Scientist: The target is a chalcone isomerase domain-containing protein from Marinifilaceae.

Target sequence: MKKTLIIFLLLSSFYGFSQTRVGGVEFPKELIIKDNHLQLKGAGTRVKLWMDMYAMGLYLSTDRKDADKIIIADESMGIRLEIISGLITSEKMEKATREGFKNATNGEMENIKQEIEDFISIFMGDIEKKDVFEFIYSPTIGTMVYKNGELKQAIRGLSFKQALFGIWLCNKPADKSLKEKLVN

Starting minibinder: MSRREEYEEFLERLFEGYKSDGPEIFEELDDDEMRVFIELLSSRKGPGYRRLRRDLERLFRRRAAQ

Backbone model:
């Protein structure tokens, strides 16, 4: 009886700390892609005028603290993004994403122009609350883009991965507070 | 929550920020958001809402003229 209670309390504590909750969204501590295990580095929300627009988690295969090193690293890593607000539209996401690529590359996007267009196409169509996007990079495949668990695109190239992750992690990020939460 | 209810909540947050920080908070608004807020404010009463609407309308017209 006492040992059963202790075991139950330990299990409850373990499950309670195995996830991170931000903006009402739960982020698992680990994502498994093929043979790689990605660990949650940090999670936060994109906020506009005190309203949560989406929640995001950054997942790494090697624990790194420096955003610039995360951007340049040719190793498995991922982003999980869940839409919180119904105010987000495909047009708004496309516009914000194009601005993010411009900032992440300092306007030098010629070598990845087609990859950017391929990526942007995943936002064509309706975006709804609770839609989940996952951008999973591996050196051998490139960036696998998932919507609600379904693979939509695989986009090759380290230069594209660096630009994509740079949207949130570069020195002119989409949201400075979110960047800090992602790399905590 | 419906999209209209989300815009009403967003408007209340905008009004609070406007009262404390002034119109510079509008930089994050896009044209669609400004148009919706201007419409929602048309039925709101009180000098605070009227000032907010006036400032939004000025910014909206300025962006349309560029």
């Amino acid at each position: 009886m006492k040992k059963t209670l202790i075991i139950f309390l330990l299990l409850s504590s373990f499950y309670g700390f195995s996830q991170t909750r931000v903006g009402g969204v739960e982020f698992p501590k680990e994502l498994i892609i093929k043979d790689n295990h990605l660990q949650l580095k940090g999670a936060g929300t994109r906020v506009k005028l005190w309203m949560d627009m989406y929640a995001m988690g950054l997942y790494l295969s090697t624990d790194r603290k420096d955003a610039d090193k995360i951007i340049i690293a040719d190793e498995s890593m991922g982003i999980r993004l869940e839409i919180i607000s119904g105010l987000i539209t495909s047009e708004k996401m496309e516009k914000a994403t194009r601005e993010g690529f411009k900032n992440a590359t300092n306007g030098e996007m010629e070598n990845i122009k087609q990859e950017i267009e391929d990526f942007i196409s995943i936002f064509m169509g309706d975006i709804e609350k609770k839609d989940v996007f996952e951008f999973i990079y591996s050196p051998t495949i490139g960036t696998m883009v998932y919507k609600n668990g379904e693979l939509k695109q695989a986009i090759r190239g380290l230069s594209f991965k660096q630009a994509l992750f740079g949207i949130w992690l570069c020195n002119k990020p989409a949201d400075k507070s979110l960047k800090e939460k992602l790399v905590n | 929550m419906s999209r209209r209810e989300e815009y009403e909540e967003f408007l209340e947050r905008l009004f609070e920020g406007y009262k404390s920080d002034g119109p510079e908070i509008f930089e994050e608004l896009d044209d669609d958001e400004m148009r919706v807020f201007i419409e929602l404010l048309s039925s709101r009463k009180g000098p605070g809402y009227r000032r907010l609407r006036r400032d939004l309308e000025r910014l909206f017209r300025r962006r349309a003229a560029q």

Colleague: All structures and outcomes here are computed predictions, not assay measurements.

Scientist: In the first round, is the binder with E6L/D30P predicted to bind more tightly or more loosely than the start?

Colleague: Far more loosely, with no reliable placement on the target. The binder's Glu6, in the first helix, originally hydrogen-bonds to the target's Ser85 and Gly86 backbone and rests against Leu87. Its loop residue Asp30 forms a salt bridge with the target's Lys92. Neither new side chain can make those polar bonds, so either replacement could be responsible.

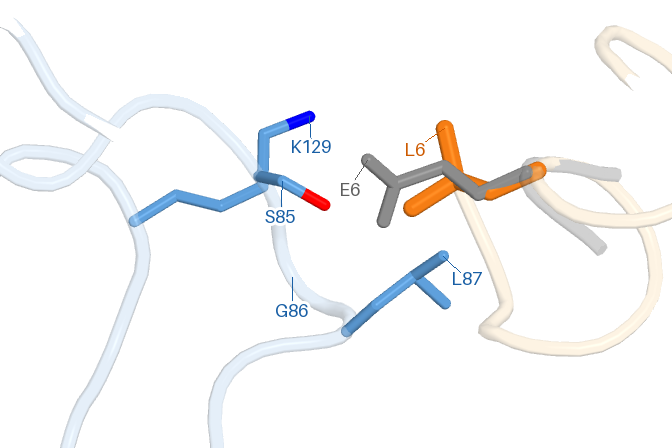
E6L, overlaid on the earlier pose near Ser85, Gly86 and Leu87, with the old side chain gray, the new one orange and target residues blue. The close-ups each come from a single predicted structure, whose polar contacts are dashed; only those that persist from model to model count as bonds in the text.

Scientist: Does E6T alone strengthen or weaken the predicted complex?

Colleague: It weakens it greatly, leaving the pose uncertain. Threonine can hydrogen-bond, but it is uncharged and probably too short to reach the target's Ser85 and Gly86 as glutamate does.

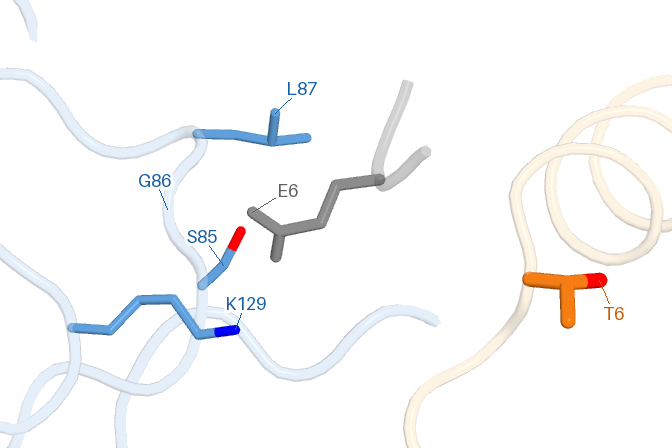
E6T, overlaid on the earlier pose beside the target's Ser85, Gly86 and Leu87.

Scientist: How does E6R fare against the best design so far?

Colleague: It is predicted to fare worse, again without a dependable pose. Arginine has length, but it donates hydrogen bonds where glutamate accepts them, and brings positive charge near the target's Lys129. Reach alone seems insufficient.

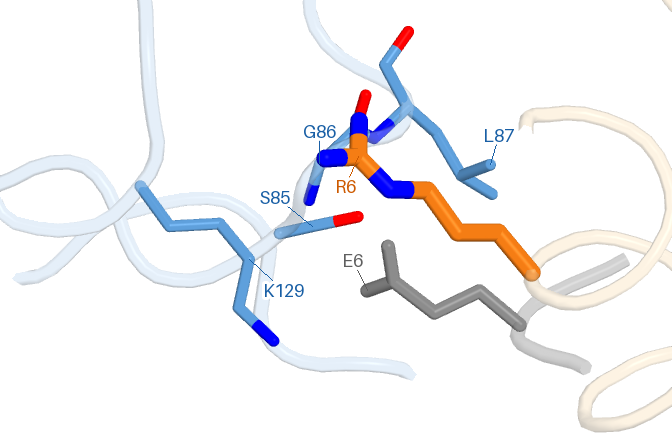
E6R, overlaid on the earlier pose near the target's Ser85, Gly86 and Lys129.

Scientist: Is binding tighter or looser with E6S/D30S/E33N?

Colleague: Far looser, by prediction, and the placement is unresolved. Besides Glu6 and Asp30, the binder loses Glu33 in its third helix, which pairs with the target's Lys48 and Lys92. Neutral side chains cannot form salt bridges, though changing Glu6 might alone explain the drop.

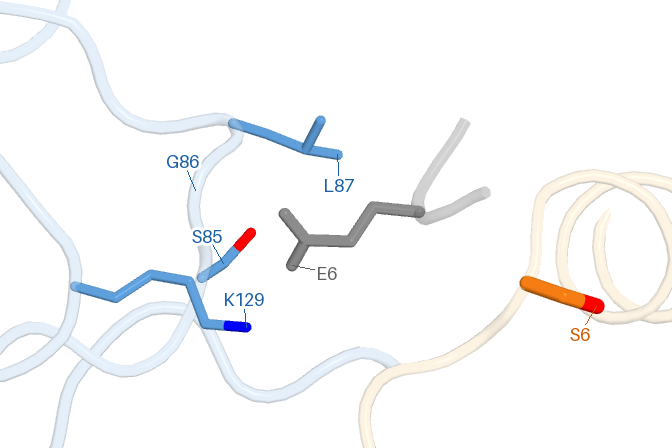
E6S, overlaid on the earlier pose beside the target's Ser85, Gly86 and Leu87.

Scientist: What does E6H/Y7F/F10Y do to the complex?

Colleague: It weakens the modelled complex, and no clear pose emerges. In the starting binder, Tyr7 lies against the target's Leu87, while Phe10 nestles among Lys48, Leu49, Met51 and Leu87. A hydroxyl may suit that greasy spot poorly, but Glu6 is also gone, so I can't separate the effects.

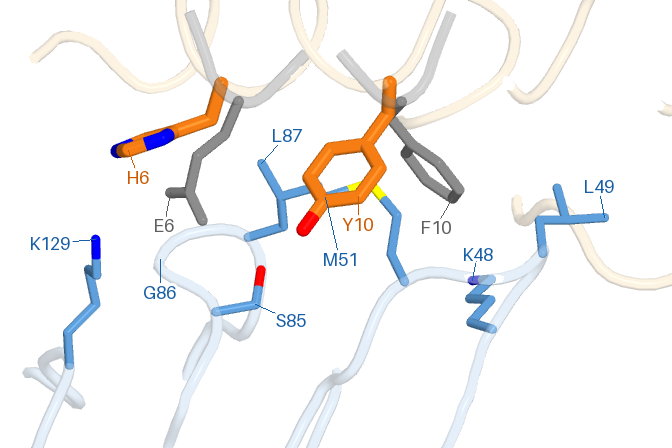
F10Y and E6H, overlaid on the earlier pose near the target's Leu49, Met51, Ser85 and Leu87.

Scientist: How does G17A/L29A/E33D compare?

Colleague: It is expected to do worse, with its position in doubt. The binder's Gly17 only grazes the target's Trp50, but Leu29, in a loop, leans on the target's Leu49. Alanine offers less hydrophobic surface there, and a shorter acid at 33 may struggle to reach the lysines.

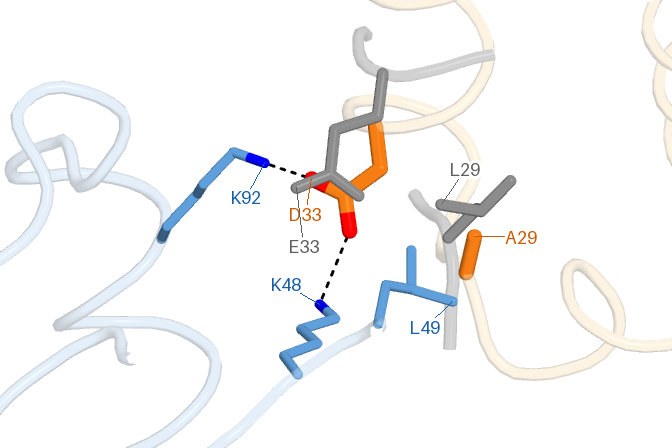
E33D and L29A with the target's Lys48, Leu49 and Lys92.

Scientist: Would R13L/L14M bind more tightly or more loosely?

Colleague: More loosely, the prediction says, without settling on a pose. In the first helix, Arg13 lies along the target's Trp50 and Met51, and Leu14 brushes its Leu49. Leucine may cover tryptophan less well than a long, positive side chain, though the methionine could also be the cause.

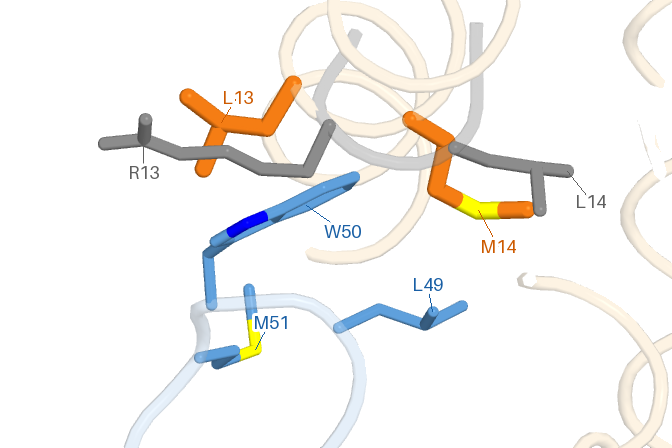
R13L and L14M beside the target's Leu49, Trp50 and Met51.

Scientist: Does L29M strengthen or weaken the complex?

Colleague: It is predicted to weaken it, with no trustworthy pose. Methionine is hydrophobic too, so the contact with the target's Leu49 may depend on leucine's branched shape.

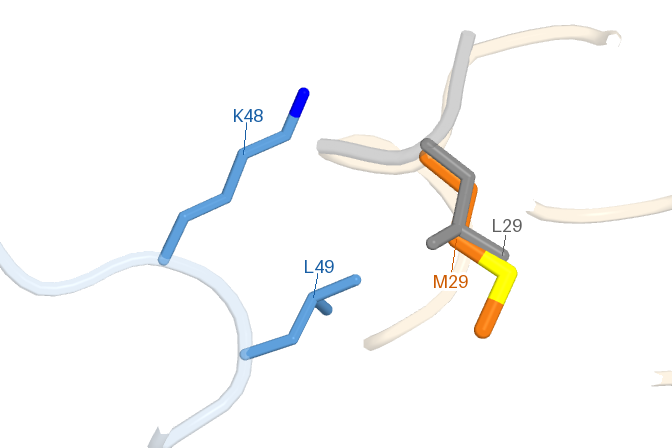
L29M near the target's Lys48 and Leu49.

Scientist: And how does L29T fare?

Colleague: Worse in the predictions, and its placement is unclear. Threonine is branched, but shorter and more polar. Together with the methionine result, this suggests the target's Leu49 favors both leucine's shape and its greasiness.

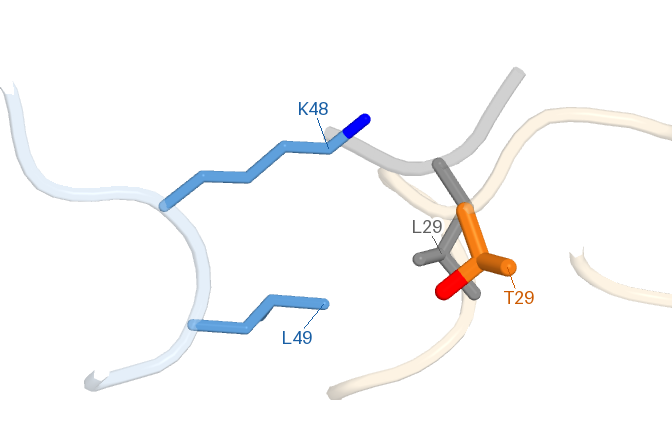
L29T near the target's Lys48 and Leu49.

Scientist: Is G17T/I25L/E33K a tighter or looser binder?

Colleague: Looser, as computed, with no firm pose. The binder's Gly17 and second-helix Ile25 only skim the target's Trp50 and Leu49, respectively. Reversing the charge at 33, opposite the target's Lys48 and Lys92, is the likeliest cause, though it isn't tested alone.

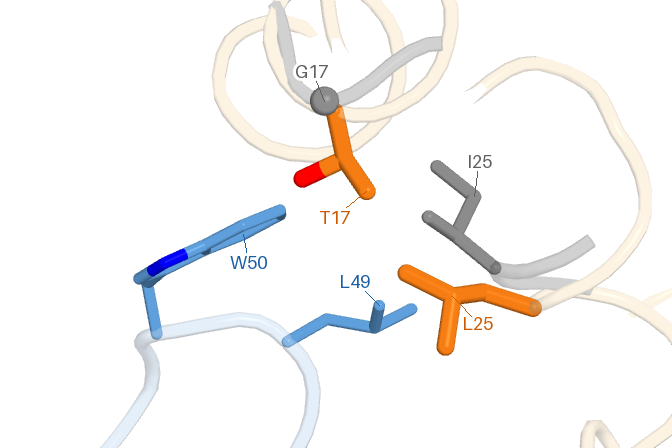
I25L and G17T, overlaid on the earlier pose near the target's Leu49 and Trp50.

Scientist: Does Y7F/F10W/D21F strengthen or weaken the complex?

Colleague: It greatly strengthens the predicted complex and becomes the best design so far. The binder's Trp10 keeps Phe10's contacts, extends to the target's Met53, and hydrogen-bonds to the Leu49 backbone, which phenylalanine's ring cannot do. Phe21, in the first helix, rests against the target's Trp50, which aspartate hardly reached. Phe7 retains the Leu87 contact, and the binder's Leu14 now settles against Leu49 and Trp50. Fuller coverage of this hydrophobic patch probably helps, but no single replacement can take the credit.

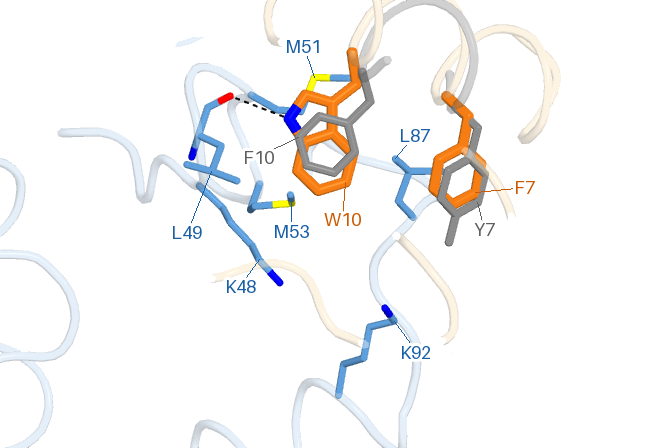
F10W and Y7F among the target's Lys48, Leu49, Met51, Met53 and Leu87.

Scientist: Building on that design, how does D32E fare?

Colleague: Better, by prediction, so it is kept. The binder's Asp32, in the third helix, has no lasting target contact, whereas the longer glutamate reaches the target's Lys92 for a salt bridge. The binder's Arg3 also gains hydrogen bonds to the Gly86 and Leu87 backbone, although it comes near the like-charged Lys92.

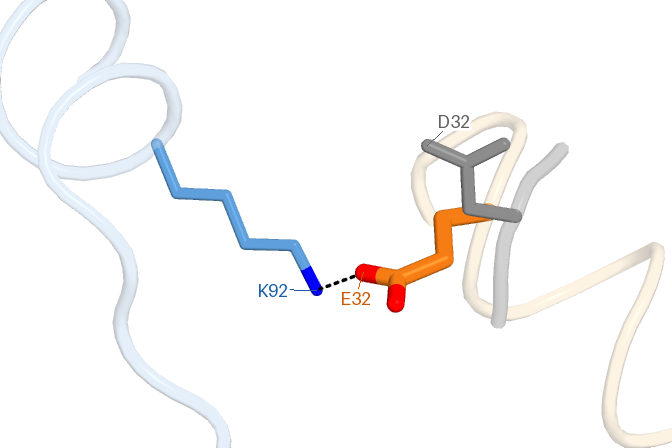
D32E with the target's Lys92.

Scientist: Does E6D/R13A/E32Q bind more tightly or more loosely than the best design so far?

Colleague: Far more loosely in the model. The binder's Asp6 keeps the Gly86 and Leu87 contacts and gains a salt bridge with the target's Lys129, but loses Ser85. Arg13 had been lying against the target's Trp50 and bonding to its backbone; alanine scarcely reaches it. Gln32 trades the Lys92 salt bridge for a hydrogen bond, and Arg3 loses hold of Leu87. These losses together appear to outweigh the new charge pair.

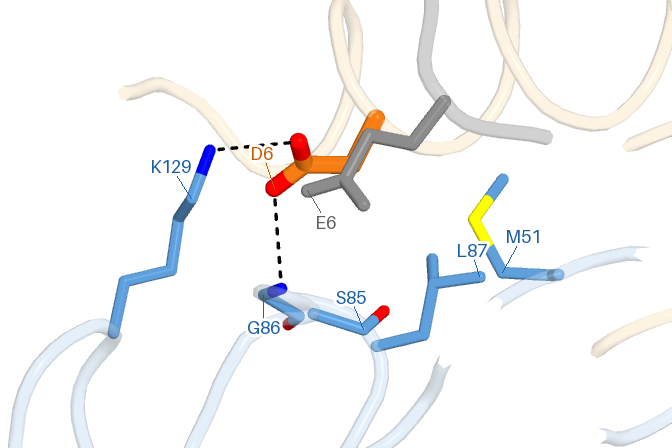
E6D near the target's Ser85, Gly86, Leu87 and Lys129.

Scientist: Returning to the design with Glu32, does R13K/F26L strengthen or weaken the complex?

Colleague: It is predicted to strengthen it, and both replacements are carried forward. The binder's Lys13 stays against the target's Trp50 but lacks arginine's backbone bond, and Leu14 loses its Trp50 contact. Position 26, in the second helix, has no persistent target contact before or after. The contacts don't explain this gain.

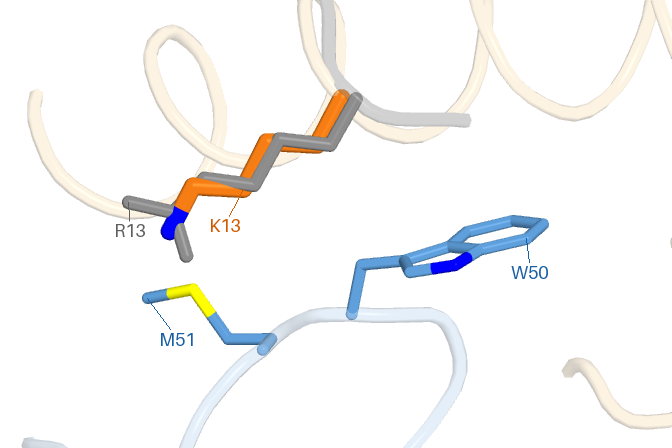
R13K beside the target's Trp50 and Met51.

Scientist: How does I25V/E39D/K45R fare against that?

Colleague: About equally in the predictions, so the best design so far stands. The binder's Val25 meets the target's Trp50, as Ile25 now does. Position 39, in the third helix, and position 45, in a loop, make no sustained target contact either way, which may be why these mild replacements are tolerated.

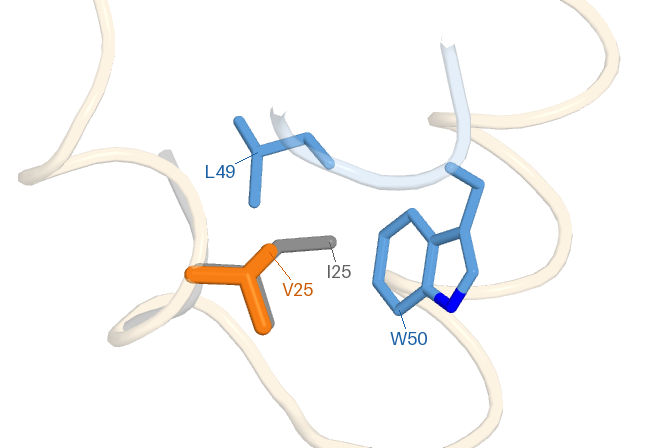
I25V near the target's Leu49 and Trp50.

Scientist: Which design is best overall?

Colleague: The one carrying Y7F/F10W/R13K/D21F/F26L/D32E, predicted to bind far better than the start, with a confidently modelled interface.

Its sequence: MSRREEFEEWLEKLFEGYKSFGPEILEELDDEEMRVFIELLSSRKGPGYRRLRRDLERLFRRRAAQ

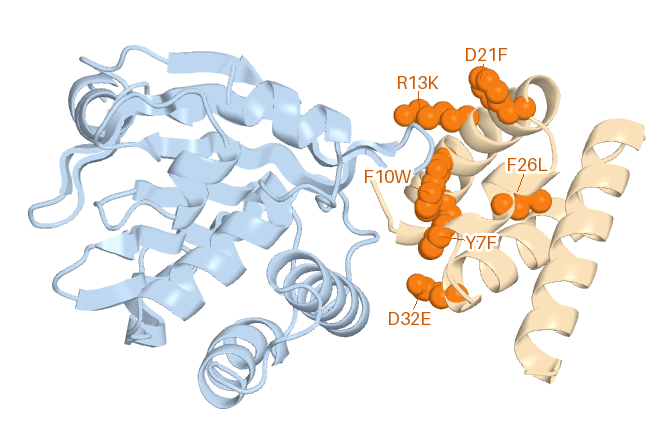
The final complex, with the target pale blue, the binder pale orange and side chains that differ from the start as orange spheres.

Scientist: So what does this target want from a binder?

Colleague: The predictions favor hydrophobic coverage flanked by acids. On the binder, that means Trp10 reaching the target's Leu49, Met51, Met53 and Leu87, Phe7 against Leu87, and leucines at 14 and 29 against Leu49. The target's Trp50 is covered by Phe21, isoleucine or valine at 25, and a long, positive residue at 13. Glu6 bonds to the target's Ser85 and Gly86, with Arg3 holding the neighboring backbone. Asp30, Glu32 and Glu33 pair with the target's Lys92, and Glu33 also with Lys48.

The predictions argue against replacing Glu6 or Leu29. Shortening, neutralizing or reversing the acids facing those lysines also looks unfavorable, as does leucine or alanine at 13, though that evidence comes mostly from combined replacements.